Nanobody variants against a bacterial ParE-like toxin domain-containing protein

Target sequence, possibly one domain of the full protein: MKIRQINFLPKFHKNWDALPKEAQIKARKTIEFFRADPFHPSLRLHPLRGNLRKYWSISVDRKCRIILRIEGDIANFYSIGSHAIYEKM

Starting nanobody (VHH) sequence: QVQLVESGGGLVQPGGSLRLSCAASGFDFSKYNMYWVRQPPGKGLEWVSGIIAFIDLTIYADSVEGRFTIIRDNDKKMVYLQMTSLKTEDTAVYYCAKGLNKYRMVDFDYEGQGTQVTVSS

Structure prediction before any mutation:
Amino acid sequence: MKIRQINFLPKFHKNWDALPKEAQIKARKTIEFFRADPFHPSLRLHPLRGNLRKYWSISVDRKCRIILRIEGDIANFYSIGSHAIYEKM
Amino acid sequence: QVQLVESGGGLVQPGGSLRLSCAASGFDFSKYNMYWVRQPPGKGLEWVSGIIAFIDLTIYADSVEGRFTIIRDNDKKMVYLQMTSLKTEDTAVYYCAKGLNKYRMVDFDYEGQGTQVTVSS
Repeated sequence: MKIRQINFLPKFHKNWDALPKEAQIKARKTIEFFRADPFHPSLRLHPLRGNLRKYWSISVDRKCRIILRIEGDIANFYSIGSHAIYEKM
Repeated sequence: QVQLVESGGGLVQPGGSLRLSCAASGFDFSKYNMYWVRQPPGKGLEWVSGIIAFIDLTIYADSVEGRFTIIRDNDKKMVYLQMTSLKTEDTAVYYCAKGLNKYRMVDFDYEGQGTQVTVSS
């Protein structure tokens, strides 16, 4: 499956601007892999649970995740950051 | 006033290379997504490539991936499309396009006359 379109929501933009440069570089590569194949093993794509069960997560690195939803070949990116930022969702 | 001026098209043989240029003015260039779209003879517009400004991510249509490279120069306010391994199917008028919405990857408008690329033996 290939993602044709990614929508970067306002919170994702704010989160991105707050990331260290090194994390931005890694996240860019993660997004490239996701667009080509959302099921690439390094992404560790998985659904979230509880109140967030409509959302999915992919890994940028050990400390950084992207929160998203996939609708057909379109993805919506809601948040990026550490695990603590997800707890506030 | 937004202006997009395409150049660099021409006649080339299959397997050849061309580099298209787009000079942009009238907007805060570095803040907007930029795209290349094309119109083959007798057909509608098709999206070719794009740059997502805030993350500097390049994206390509399947038909051109691996052969075309989109490049942005914020200092010169230029977008380029480096085309290699050209095929007859790449024959089209190529347009540069400015993104309309920074939150959406596919939401653009084009303003120029385009530049003709003809790939023929």

The site on the target comprised a strand (Q5, I6, N7, F8), nearby loop residues (K2, R4) and a helical surface (F12, H13, W16, R28, I31, E32, R35). Numbering is sequential along each chain and follows no antibody scheme.

Structures and outcomes were computed, not measured, with each mutation's effect inferred from the modelled interface. Each variant was made from, and compared with, the best design so far, called the parent sequence. The starting nanobody could not be placed reliably on the target.

1. In a word, predicted binding with M105→Y, in the binder's CDR3 loop, was worse. A flexible thioether side chain gave way to a bulky aromatic ring. Neither version had a dependable pose, so no contact could explain the difference, and M105 stayed.

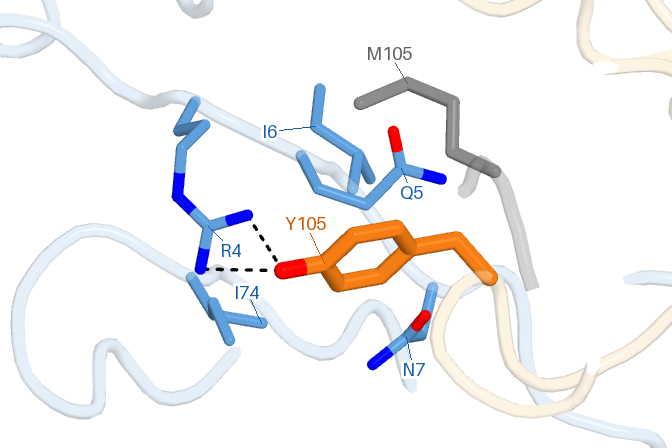
M105→Y near target R4, Q5, I6 and N7, with the old side chain gray, the new one orange and target residues blue. In every panel, a dashed line is a polar contact in that particular model; the discussion ignores those that don't recur across predictions.

2. All told, the F54→D/D56→L/I59→L/R104→K variant was predicted to bind more weakly. It replaced an aromatic residue in CDR2 with an acid and a nearby acid with leucine, alongside two conservative swaps. With no trustworthy pose before or after, the cause remained unclear, and the set was dropped.

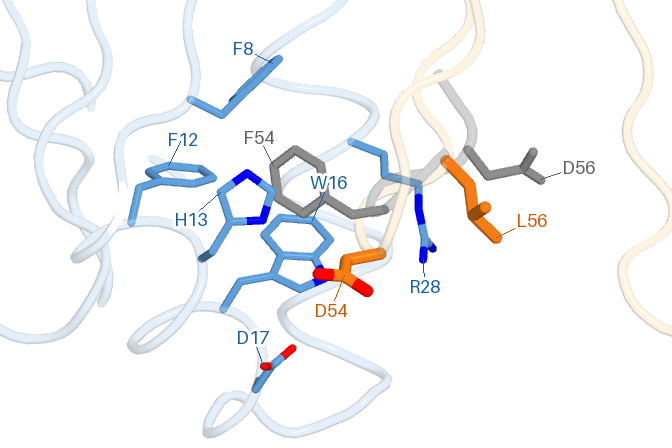
F54→D and D56→L, with target F8, F12, H13, W16 and R28.

3. Where R104→F was made, predicted affinity slipped. This CDR3 position lost its positive charge and gained a hydrophobic ring. The binder's placement was again too uncertain to show why that mattered, and the starting nanobody remained the parent sequence.

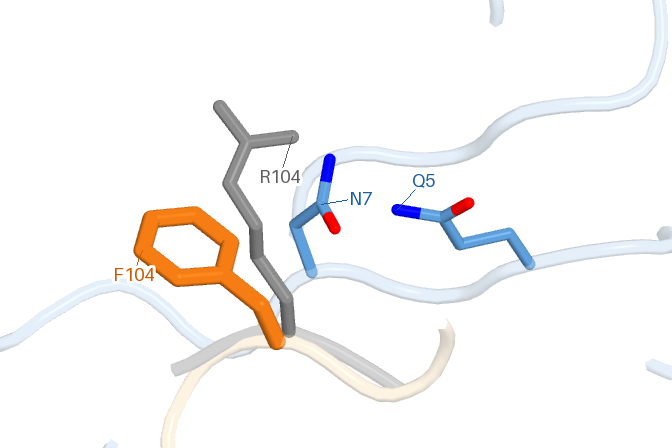
R104→F beside target Q5 and N7.

4. What D28→T/T58→E/M105→T/V106→L did, basically, was boost predicted binding, and this variant became the parent sequence. A well-defined pose appeared, with CDR3 lying along the target strand. Binder T105 paired backbone to backbone with target I6, also hydrogen-bonded to that backbone through its hydroxyl, made a backbone hydrogen bond to target Q5 and rested against target F8. Binder L106 only grazed target R4 and Q5, while T28 and E58 made no lasting contact. No single mutation could be credited.

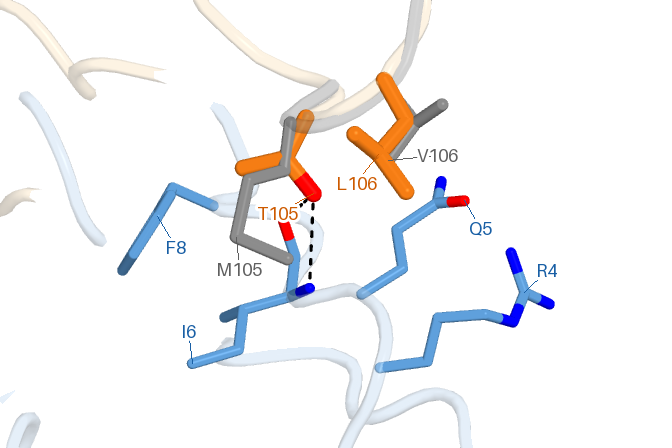
M105→T and V106→L, with target R4, Q5, I6 and F8.

5. In short, F54→Y was far worse for predicted binding, and F54 was retained. In the parent sequence this CDR2 ring nestled among target F8, F12, H13 and W16, whereas the tyrosine variant had no reliable pose. Tyrosine adds only a hydroxyl, which suggested that this aromatic cluster lacked either room or a hydrogen-bond partner for a polar tip.

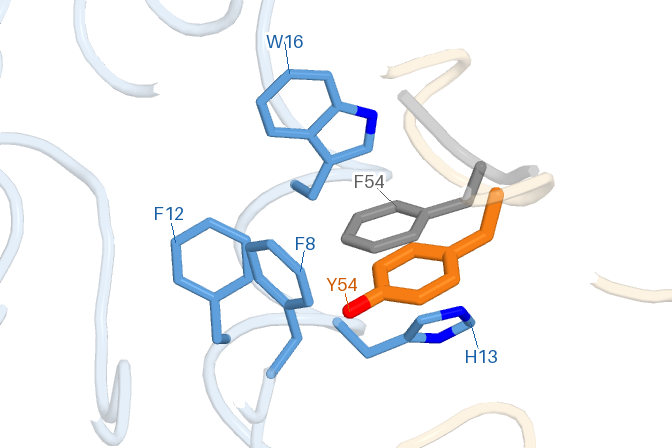
F54→Y among target F8, F12, H13 and W16.

6. Overall, the Y32→H/Y103→Q/T105→M/L106→V variant was predicted to bind more strongly, and it was carried forward. The restored M105 kept the backbone bonds to target Q5 and I6, trading threonine's hydroxyl bond for broader packing against target Q5, I6, F8 and R35. The restored V106 made a backbone hydrogen bond to target Q5. Binder Q103 preserved the backbone pairing with target F8 and the contact with P10, but lost tyrosine's contact with H13. Binder position 32 stayed off the interface. A closer fit along the strand may have helped, although the mutations were not separated.

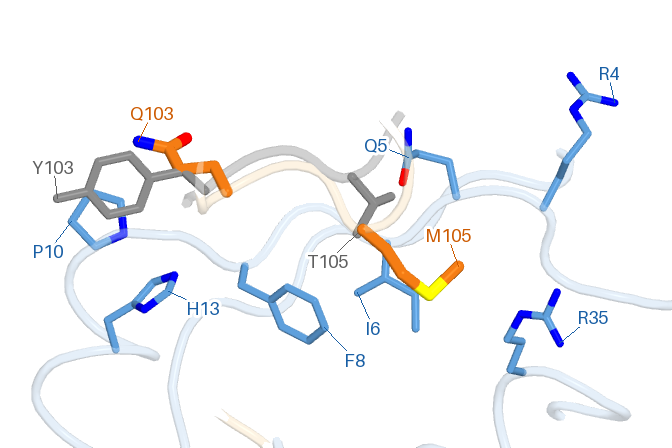
T105→M and Y103→Q, with target Q5, I6, F8, P10, H13 and R35.

7. With E58→T, predicted affinity was essentially preserved. Neither residue held a contact with the target, so the charge at this binder position appeared to matter little. The parent sequence kept E58.

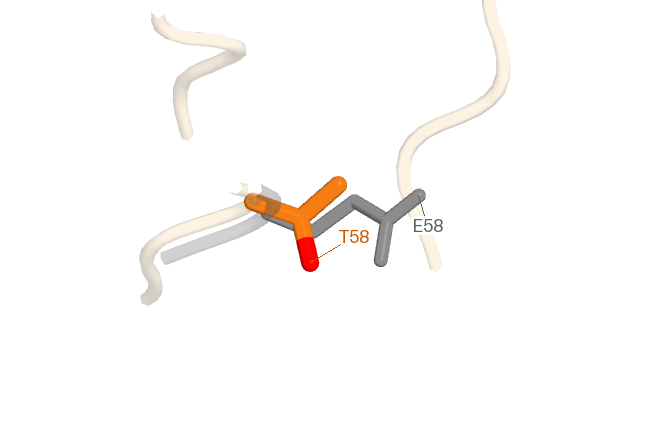
E58→T, with no target residue close enough to be drawn.

8. The effect of Q103→Y/R104→F/M105→T/D107→E was to reduce predicted binding sharply, and none was kept. In the parent sequence, Q103 and M105 paired with the target strand, R104 leaned on target Q5, and D107 had no regular partner on the target. The variant could not be placed with confidence. Y103 and T105 had coexisted in the well-defined pose of variant 4, and R104→F had been unfavorable alone, so losing the arginine was one plausible contributor.

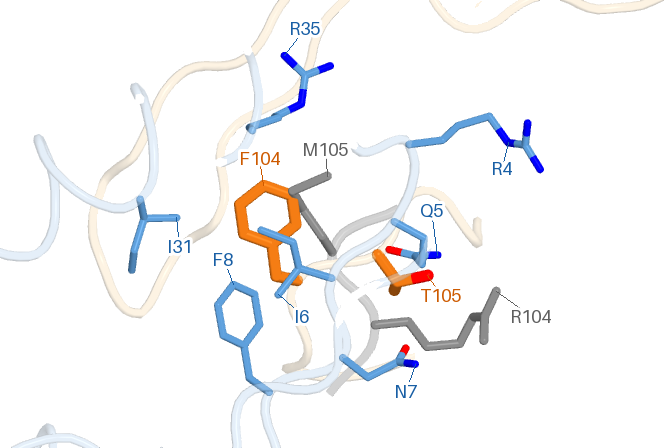
R104→F and M105→T laid onto the parent sequence's pose, with target Q5, I6, N7, F8 and R35.

9. Put briefly, I55→F/D56→F/L57→I/I59→V was much worse for modelled binding, and the parent sequence stood. Binder I55 had fitted against target F8, W16 and I31, L57 against target R28 and E32, and I59 against target R35. The backbones of I55 and D56 had hydrogen-bonded to target R28. No dependable pose remained afterwards. The new side chains were all hydrophobic, so size and shape probably mattered on this helical surface, though losing the aspartate could also have contributed.

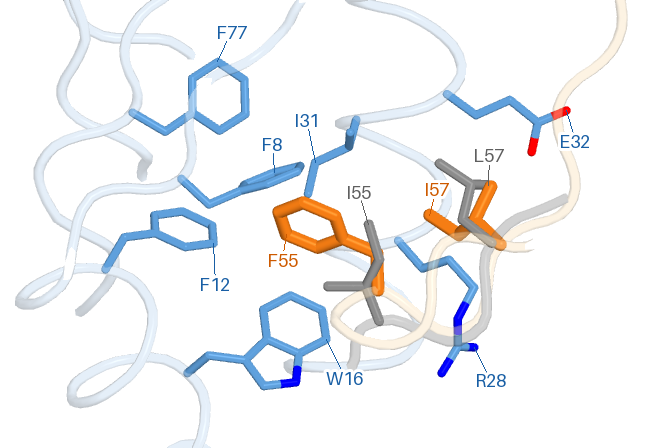
I55→F and L57→I laid onto the parent sequence's pose, with target F8, W16, R28, I31 and E32.

10. All told, the K102→Q variant was predicted to bind far more weakly, and it was set aside. Binder K102 had lain against target H13 and made a backbone hydrogen bond to it, but with glutamine the pose became uncertain. Glutamine offers the same backbone groups, so lysine's long aliphatic stem or its positive charge was the likely missing feature.

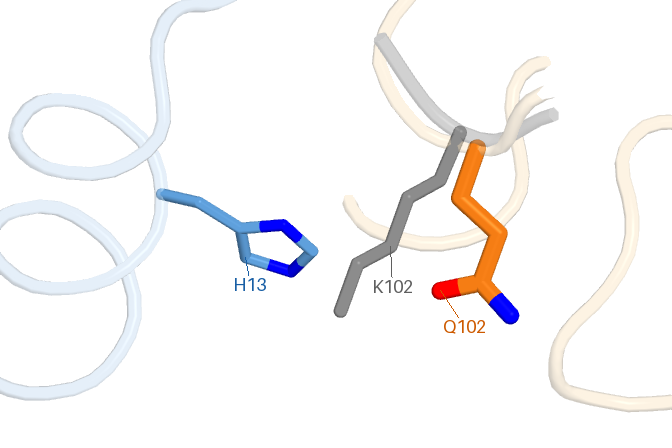
K102→Q next to target H13.

11. Where I52→E/I55→L/I59→V/K102→I was introduced, expected affinity fell steeply, and the parent sequence was unchanged. Binder I52 had only brushed target F8, while I55 sat against target F8, W16 and I31, I59 against target R35, and K102 against target H13. The variant had no settled placement. A carboxylate beside an aromatic surface may have been costly, as may the loss of K102, but their shares could not be told apart.

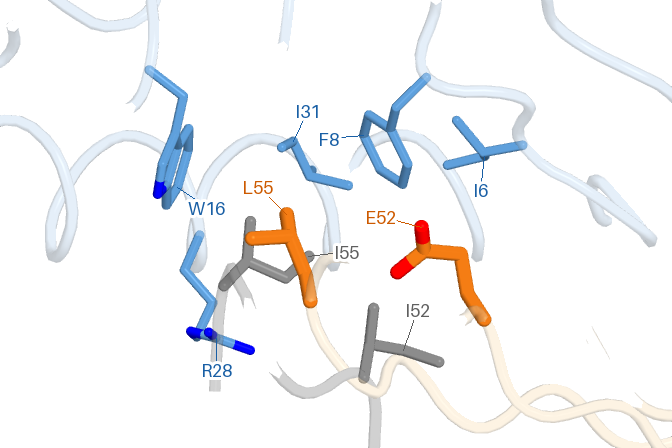
I55→L and I52→E, with target I6, F8, W16, R28 and I31.

12. What I52→V did was strengthen predicted binding, and it entered the parent sequence. Isoleucine had made only glancing contact with target F8, whereas valine packed against the ring. Valine is also hydrophobic and β-branched but has one carbon fewer, which may have let CDR2 settle more snugly.

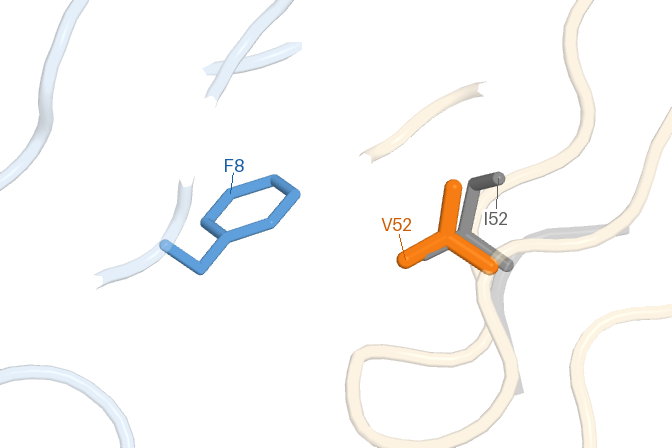
I52→V beside target F8.

13. Summed up, the prediction for V52→I/Q103→Y/M105→V/V106→L was far worse, and the set was discarded. Binder V52 had contacted target F8, and Q103, M105 and V106 had hydrogen-bonded along the target strand, with M105 also reaching target R35. The variant lacked a reliable pose. It undid the favorable I52→V and put a short, branched residue at 105, which may have cost packing, although neither could be singled out as the cause.

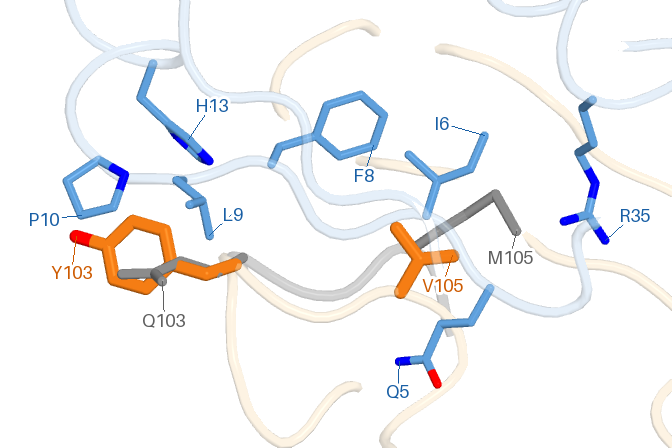
M105→V and Q103→Y, with target Q5, I6, F8, P10, H13 and R35.

14. On balance, the T28→D variant was predicted to bind about as well as the parent sequence, which kept T28. This CDR1 position made no persistent target contact with either residue, consistent with its tolerating a negative charge.

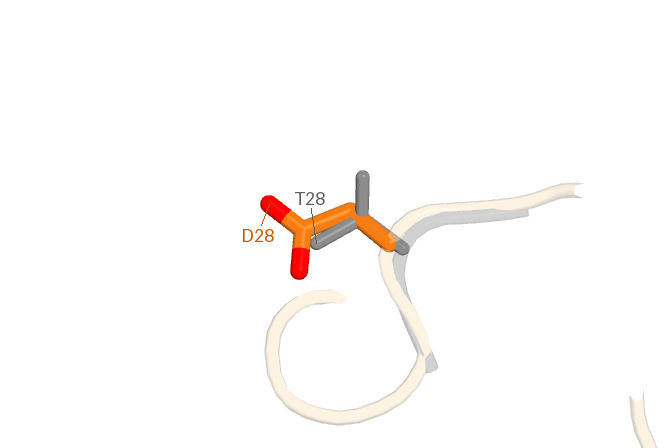
T28→D, with no target residue near enough to be shown.

15. With L100→R, predicted affinity climbed, and the mutation was carried forward. Neither leucine nor arginine at this CDR3 position touched the target consistently, so the contacts did not explain the gain. An indirect effect on loop shape or charge was possible.

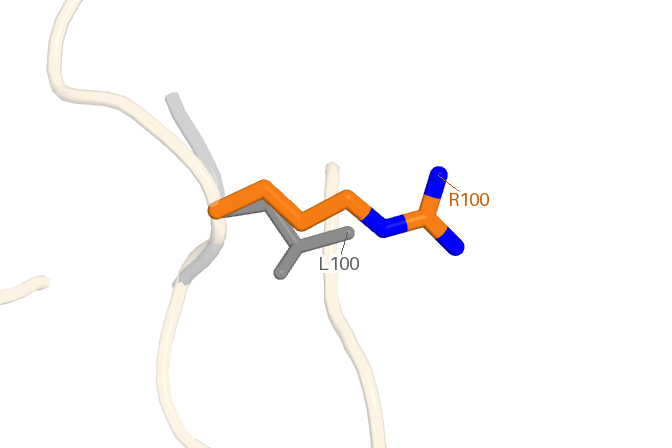
L100→R, with no target residue within drawing range.

16. What F54→M did, basically, was reduce predicted binding, so F54 stayed. Methionine still lay against target F8, F12 and H13 and kept the backbone hydrogen bond to target W16, but it lost the packing against that tryptophan. A flexible hydrophobic chain seemed to fill the aromatic cluster less completely than a flat ring.

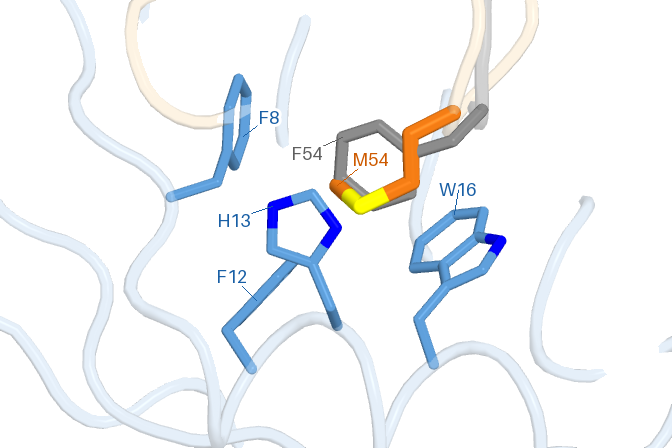
F54→M among target F8, F12, H13 and W16.

17. Taken together, V52→L/F54→E/L57→F/K102→R was far worse for predicted binding and was not adopted. Binder V52 had met target F8, F54 the aromatic cluster, L57 target R28 and E32, and K102 target H13. The variant could not be positioned reliably. Placing an acid among the target's rings was a likely cause, in keeping with the other replacements of F54, but it was not tested alone.

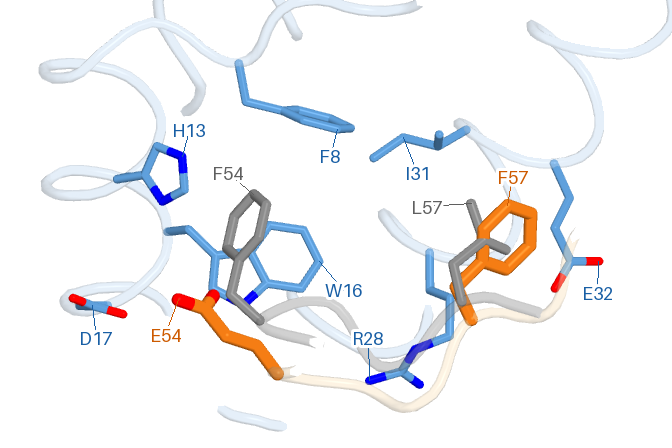
L57→F and F54→E laid onto the parent sequence's pose, with target F8, H13, W16, R28 and E32.

The best design overall was variant 15, which differed from the start by D28→T/Y32→H/I52→V/T58→E/L100→R/Y103→Q. It was predicted to bind far better than the starting nanobody, and its interface was modelled with confidence.

Final sequence: QVQLVESGGGLVQPGGSLRLSCAASGFTFSKHNMYWVRQPPGKGLEWVSGIVAFIDLEIYADSVEGRFTIIRDNDKKMVYLQMTSLKTEDTAVYYCAKGRNKQRMVDFDYEGQGTQVTVSS

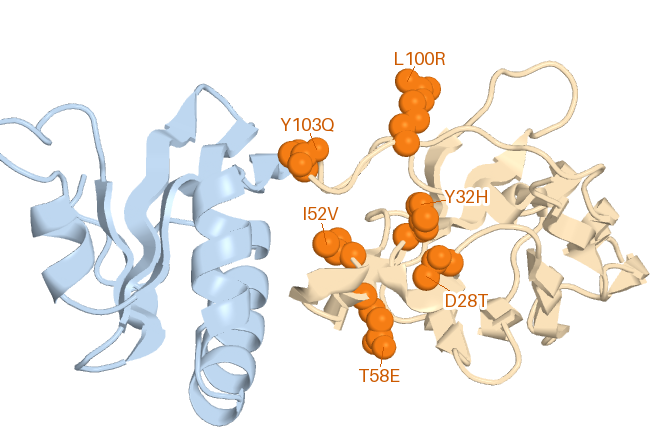
The whole final complex, with the target pale blue, the binder pale orange and side chains that differ from the start as orange spheres.

The predictions favored a binder that covered the target's aromatic and helical surface with well-fitted hydrophobic side chains in and around CDR2. Phenylalanine was preferred at 54, against target F8, F12, H13 and W16, and compact valine at 52, against target F8. Binder I55 covered target F8, W16 and I31, while L57 and I59 lay against the long side chains of target R28, E32 and R35. These last three binder positions were changed only in groups, so their individual preferences were less certain.

Along the target strand, the predictions favored backbone hydrogen bonds from binder positions 103, 105 and 106, best supported by glutamine, methionine and valine in combination. They also favored lysine at 102 against target H13 and arginine at 104 against target Q5. Arginine at 100 helped without an evident contact. Binder D62 and E65 formed salt bridges with target K2, and Y60 made a backbone hydrogen bond to target R35, but none of these was varied.

The changes to avoid, by these predictions, were a hydroxyl, an acid or a flexible chain at binder position 54, the loss of lysine at 102, and aromatic rings at 104 or 105. Binder positions 28 and 58, which made no sustained target contact, tolerated either threonine or an acidic residue.